User: A tyrosine on one of the target's helices sits amid this binding site, with lysines to one side and arginines to another. The target is a ubiquinol-cytochrome c chaperone domain-containing protein from Pleomorphomonas, and the binder is a 63-residue minibinder.

Target: MVFGLFRQKASARVAPLYEGLMRASRQPAFYAGLGVADSVEGRLEMLMLHVGLAVHRLSREAAGRETARHLSEVFIDDMERSLREIGYDDSGLKRRLKKVVGAFYGRAEATAAALGSDRPAALADTLARNIYGGAADPRHVACLADYVRGFARRLDDTSVDELVAGALPSLMPSSIPAGEPAIPDLEP

Starting binder: MSERIREALEYFPPNLDDELRAAFEKVKARGPEGVEDVYRILVDEGLDPDDIEVFIAFVRFFL

Here is the predicted structure of the unmutated complex.
């Protein structure tokens, strides 16, 4: 009970941020407009994407690293709870949870690397693989990539203290690829 | 690199697995010079491959 109280206090501090990330990952436009599978698996991938971006943002600053760890812990606890609710027994739960956690960090690292890459297609390739399973409409992937770039930029512009308070940046995905050429370079 | 890996090991989430956390402390004590060194230590300690995968994924992410 005493350990649970301390853990609950740390969890309560990041709960507004985690809930905001979950709400952002559940925006209907991802599923209805951008072809993300509206399944347990697709919703998990979108949650991992958003939480991974936030954990990466926080972990880059010394002041944010403890919060990044607590946010990861809240995600892991939520996944364990979800696996129990869908019927995993104790014999399978631990192994499945480790697979989910490994995927979470691997995807978070891949997305962060792609955002920092000088390869134009790096982020789209990562998202096509991780979100769409490798077979995706290029326009959906481009739209999601623009969203991810925008969300990452807004996270960078938000202080650690604001993030902890749940001041998560609001951003809606476009249903049409952002960056469609403007007409001004129609000059022959 | 060894400094960044040591820092990463301080921030591994403790709620995942007691055996994995104990392995993190052993890796930290041995002073790894890079990710390959971390991998070698984990193999030497006899960790299950799934545990090694989680550990390495976390370290790569933090770097």
């Amino acid at each position: 009970m005493v350990f649970g109280l301390f853990r609950q206090k740390a969890s309560a501090r990041v709960a507004p941020l985690y809930e905001g990330l979950m709400r952002a990952s559940r925006q209907p436009a991802f599923y209805a407009g951008l072809g993300v599978a509206d399944s347990v698996e697709g919703r998990l991938e979108m949650l991992m994407l958003h939480v991974g971006l936030a954990v990466h943002r926080l972990s880059r600053e010394a002041a944010g690293r403890e919060t990044a760890r607590h946010l990861s812990e809240v995600f892991i606890d939520d996944m364990e709870r979800s696996l129990r609710e869908i019927g995993y027994d104790d014999s399978g739960l631990k192994r499945r949870l480790k697979k989910v956690v490994g995927a979470f960090y691997g995807r978070a690292e891949a997305t962060a690397a792609a955002l920092g890459s000088d390869r134009p297609a790096a982020l789209a390739d990562t998202l096509a693989r991780n979100i769409y399973g490798g077979a995706a409409d290029p326009r959906h992937v481009a739209c999601l990539a623009d969203y991810v770039r925008g969300f990452a930029r807004r996270l960078d512009d938000t202080s650690v203290d604001e993030l902890v308070a749940g001041a998560l940046p609001s951003l809606m995905p476009s249903s049409i690829p952002a960056g469609e050429p403007a007409i001004p370079d129609l000059e022959p | 690199m060894s400094e960044r890996i040591r820092e990463a090991l301080e921030y591994f989430p403790p709620n995942l697995d007691d055996e994995l956390r104990a392995a993190f402390e052993k890796v930290k004590a041995r002073g790894p010079e890079g990710v390959e060194d971390v991998y070698r230590i984990l193999v030497d300690e006899g960790l299950d491959p799934d545990d090694i995968e989680v550990f390495i994924a976390f370290v790569r992410f933090f770097l």

How do they meet?

Advisor: That tyrosine, target Y105, touches P13 in a binder loop and F58 and F61 in binder helix 4. Binder helix 1 lies by target R65, while acidic binder residues pair with target K94, R95, K98 and K99. All structures and binding changes here are predictions, which only experiments could confirm.

User: What does D to W at position 51 do?

Advisor: Binder D51, in helix 4, lies against target K98 and forms a salt bridge with it. Computed binding holds steady, so D51 stays. Tryptophan still touches K98, and binder D48 picks up a salt bridge to that lysine, which may compensate.

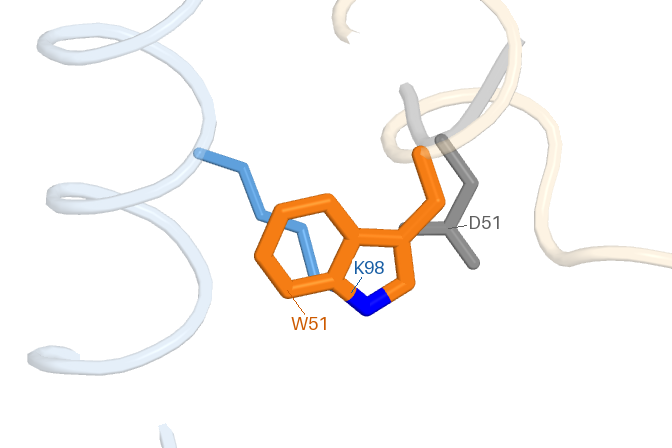
D to W at position 51 beside target K98, with the old side chain gray, the new one orange and target residues blue. Only one of the repeated predictions is pictured each time, with dashes for its possible hydrogen bonds; a bond that most other predictions lack is treated as absent in the text.

User: And A to M at position 57?

Advisor: A57, in helix 4, just grazes target G102, Y105 and G106. Computed binding goes down. The design has no reliable modelled placement, so its contacts are unknown, but methionine may be too long to fit so near the target helix.

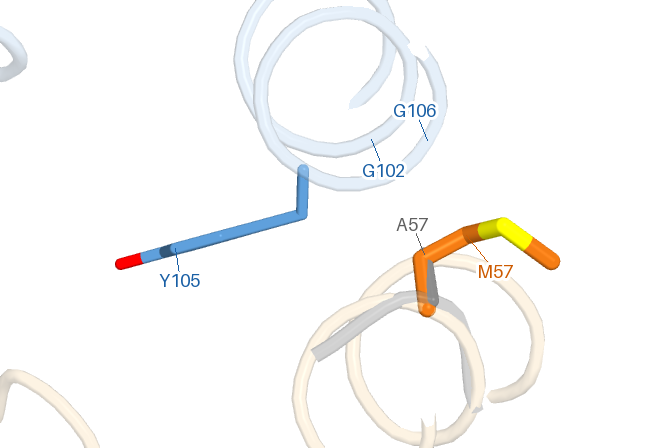
A to M at position 57, with target G102, Y105 and G106.

User: What about F to L at position 12 with F to M at position 61?

Advisor: Loop residue F12 brushes target R69, while F61 nestles among target V55, H56, Y105, A108 and E109. The pair lowers computed binding and leaves the complex uncertain. Losing the ring at 61 could be responsible, but this design cannot separate the mutations.

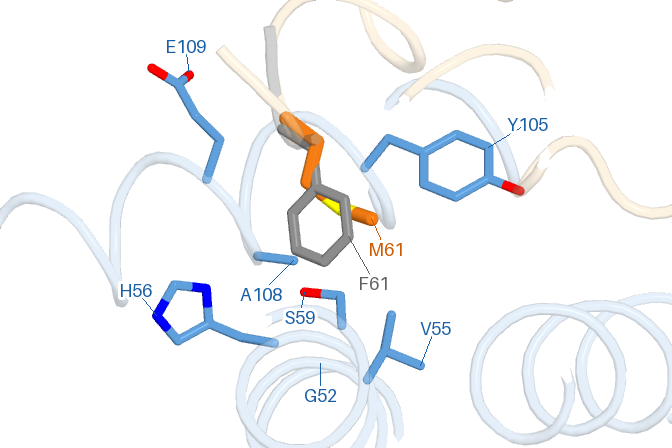
F to M at position 61, with target residues including V55, H56 and Y105.

User: And F to L at position 61, alone?

Advisor: This replaces the same ring between target V55 and Y105, and computed binding drops. No dependable arrangement emerges. Leucine is hydrophobic too, so the pocket probably favors phenylalanine's larger, flat surface.

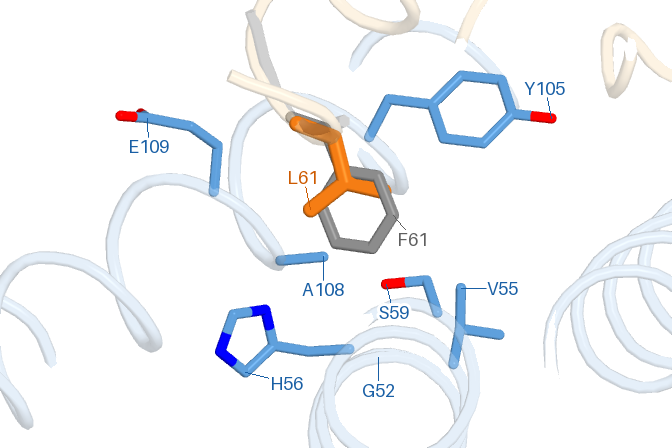
F to L at position 61, with target residues including V55, Y105 and A108.

User: What happens with R to L at position 60?

Advisor: Binder R60, in helix 4, scarcely reaches target E109. Computed binding is about the same, leaving the starting sequence as the best design so far. Leucine makes equally little contact, suggesting a peripheral position.

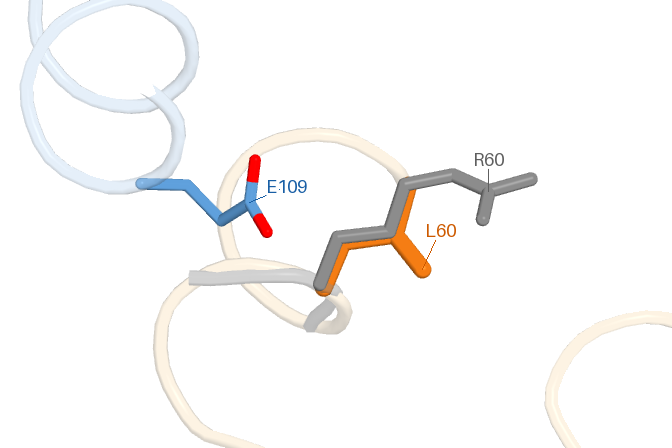
R to L at position 60, with target E109.

User: How about Y to M at position 11?

Advisor: Y11, in helix 1, rests on target R65 and E66. Computed binding rises sharply, making this the best design so far. Methionine contacts target R65, A68 and R69. Elsewhere, binder V54 meets target G102, and binder F62 meets target V55 and S59. The flexible chain may fit the alanine and the arginines' hydrocarbon stems better, letting helix 4 settle too.

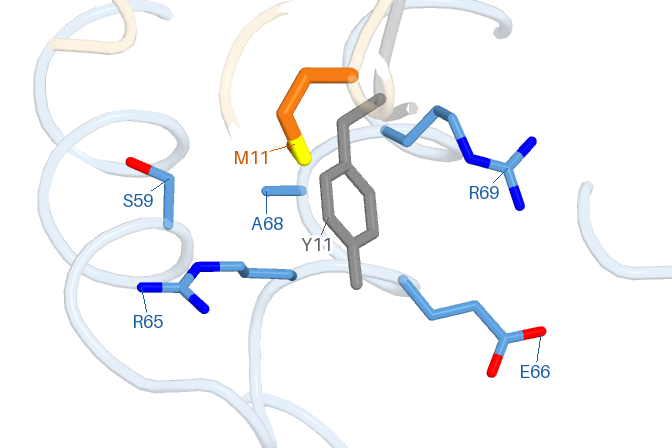
Y to M at position 11, with target S59, R65, E66, A68 and R69.

User: What does E to R at position 7 do?

Advisor: E7, in helix 1, forms a salt bridge with target R65. Computed binding goes up, and the mutation is kept. R7 and target R65 share a backbone hydrogen bond, while binder P13 leaves target Y105. These contacts do not readily explain why giving up a charge pair helps.

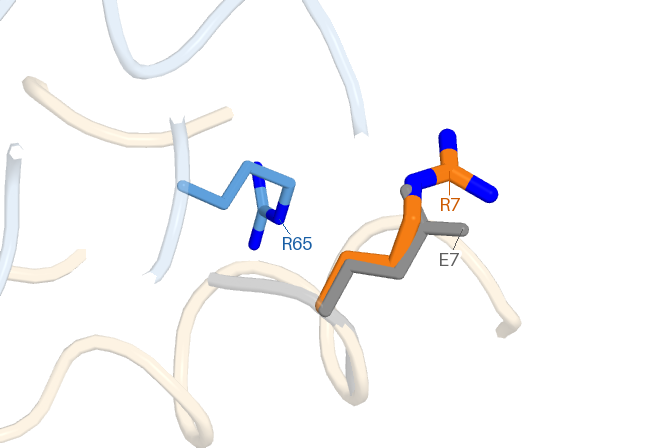
E to R at position 7, with target R65.

User: And R to V at position 7 with D to F at position 51?

Advisor: R7 has that hydrogen bond to target R65, and D51 its salt bridge to target K98. Computed binding falls steeply, so neither mutation stays. Valine rests against R65, but phenylalanine hardly reaches K98, and binder V54 loses that lysine too. A looser hold on K98 is a plausible cause, though either mutation could contribute.

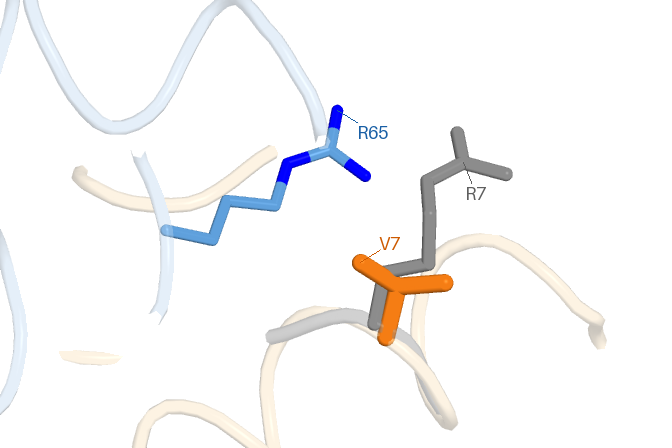
R to V at position 7, with target R65.

User: What about F to I at position 58?

Advisor: F58, in helix 4, leans on target Y105. There is no real change in computed binding, and F58 remains. Isoleucine also contacts Y105, so a nonaromatic hydrophobic side chain seems sufficient here.

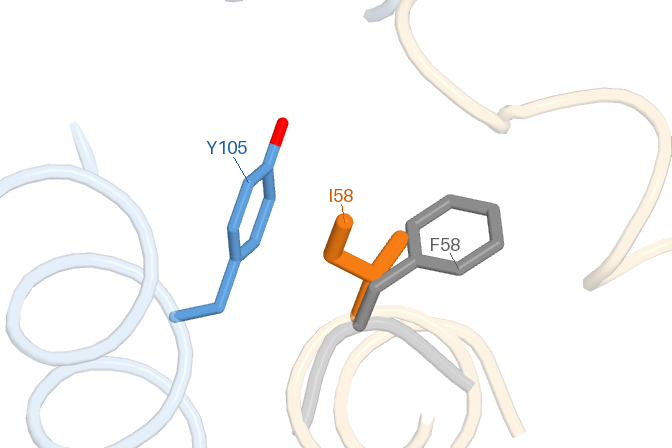
F to I at position 58, with target Y105.

User: And G to N at position 34?

Advisor: G34 sits in a binder loop with no lasting target contact. Computed binding goes up, and N34 joins M11 and R7 in the best design so far. Asparagine makes no steady contact either. Binder L16 now touches target K98, but the contacts offer no clear explanation.

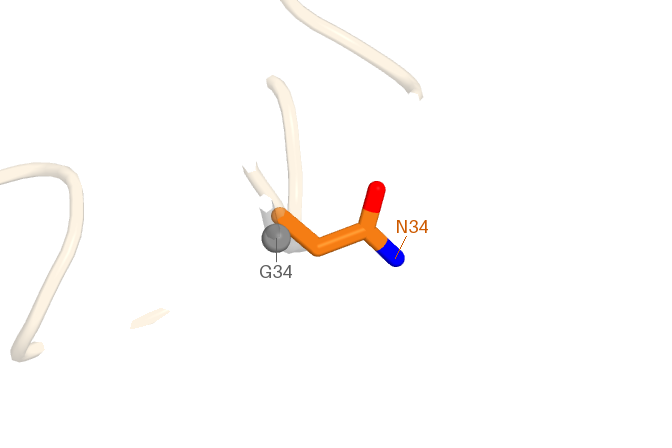
G to N at position 34, with no target residue near enough to draw.

User: What happens with P to R at position 14 and D to P at position 17?

Advisor: Both lie in the loop after helix 1. P14 touches target E73, and D17 forms salt bridges with target K94 and K98. Together the mutations raise computed binding, and both carry forward. R14 lies against target R69, despite their like charges, and against E73, with a backbone hydrogen bond to the latter. P17 touches both lysines, binder E19 gains a salt bridge to K98, and binder A57 meets target Y105, though binder L16 and D50 lose contacts. Proline may stiffen the loop while E19 supplies the charge, but neither mutation can be credited alone.

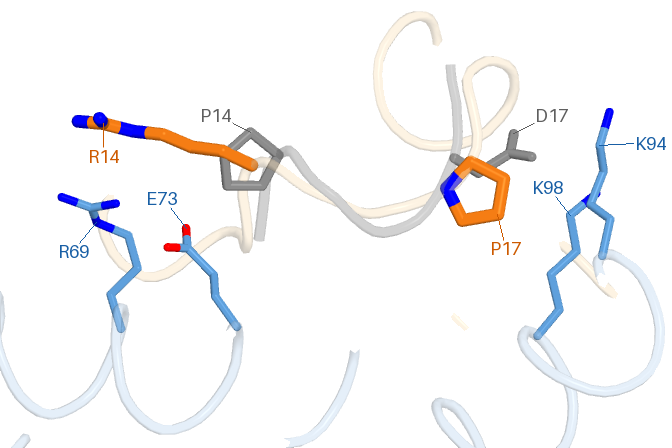
P to R at position 14 and D to P at position 17, with target R69, E73, K94 and K98.

User: How about L to E at position 16?

Advisor: L16, in the same loop, sits against target I76 and V101. Computed binding declines, so leucine stays. Glutamate hydrogen-bonds to target Y105, but the hydrophobic contacts disappear and binder P17 leaves both lysines. The polar bond probably cannot repay that lost packing.

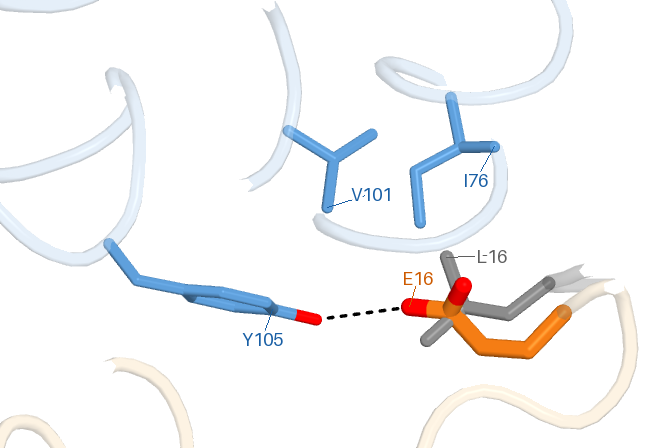
L to E at position 16, with target I76, V101 and Y105.

User: And D to Y at position 51 with A to L at position 57?

Advisor: D51 pairs with target K98, and A57 now touches target Y105. Computed binding goes down, and both mutations are dropped. Tyrosine lies against K98, which gains salt bridges from binder D48 and D50. Leucine meets target G102 and G106 instead of Y105, and binder P17 loses its lysine contacts. Crowding at 57 would fit the earlier methionine result, although this design does not isolate it.

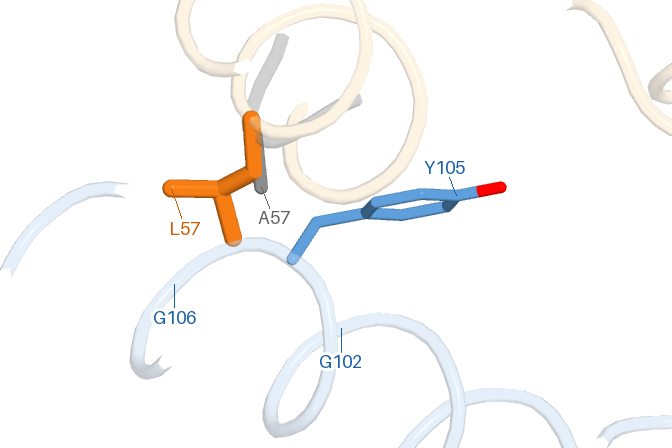
A to L at position 57, with target G102, Y105 and G106.

User: What does R to V at position 7 do alone?

Advisor: R7 has its backbone hydrogen bond to target R65, close to that residue's positive charge. Computed binding stays level, and R7 is retained. Valine rests on R65, so arginine appears dispensable. This points toward the phenylalanine at 51 in the earlier steep fall, though the binder has since changed elsewhere.

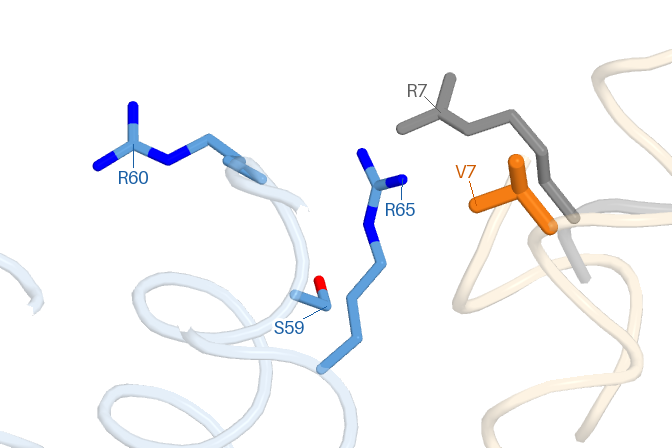
R to V at position 7, with target S59, R60 and R65.

User: And V to Y at position 54?

Advisor: V54, in helix 4, sits against target G102. Computed binding goes down by a wide margin. Tyrosine still touches G102, while binder L20 and R60 gain contacts with target K98 and E109, respectively. Those contacts do not explain the loss, but a large ring against glycine may disturb the close fit of the helices.

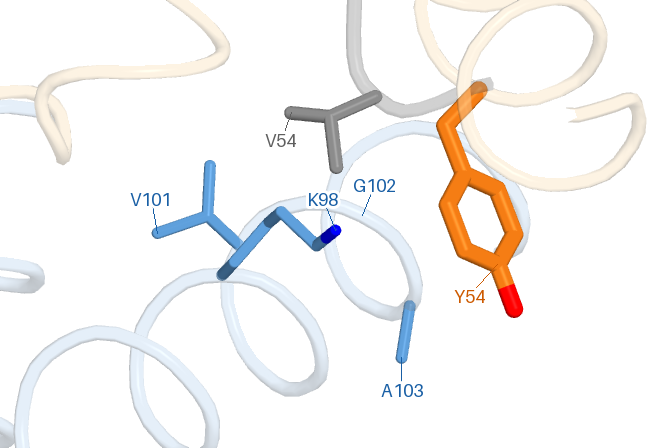
V to Y at position 54, with target K98, V101, G102 and A103.

User: Which design is best overall?

Advisor: It combines E to R at position 7, Y to M at position 11, P to R at position 14, D to P at position 17 and G to N at position 34. Its computed binding is far above the start's, and its interface is modelled with confidence.

Final binder: MSERIRRALEMFPRNLPDELRAAFEKVKARGPENVEDVYRILVDEGLDPDDIEVFIAFVRFFL

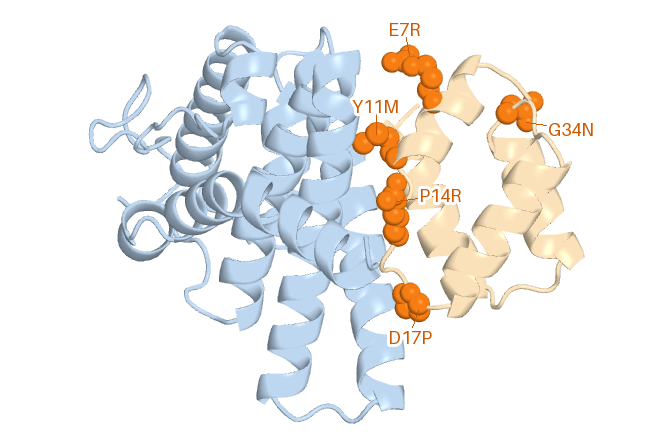
The final complex, with the target pale blue, the binder pale orange and side chains that differ from the start as orange spheres.

User: What does this target want from a binder?

Advisor: The predictions favor flexible, hydrophobic methionine at binder position 11, against target R65, A68 and R69, and phenylalanine at 61, in the pocket beside target V55 and Y105. Binder F62 packs alongside, and position 58 accepts phenylalanine or isoleucine.

In the binder loop, they favor hydrophobic L16 against target I76 and V101, and R14 with P17 as a pair, while N15 hydrogen-bonds to target E73 and D77. Acidic binder E19 and D51 complement the target's lysines. Arginine and valine serve about equally at 7, and asparagine is favored at 34 for unclear reasons.

The predictions also favor keeping 54 and 57 small, where they face the target's glycines. They argue against bulk there, glutamate at 16, losing the ring at 61 and, more tentatively, phenylalanine at 51.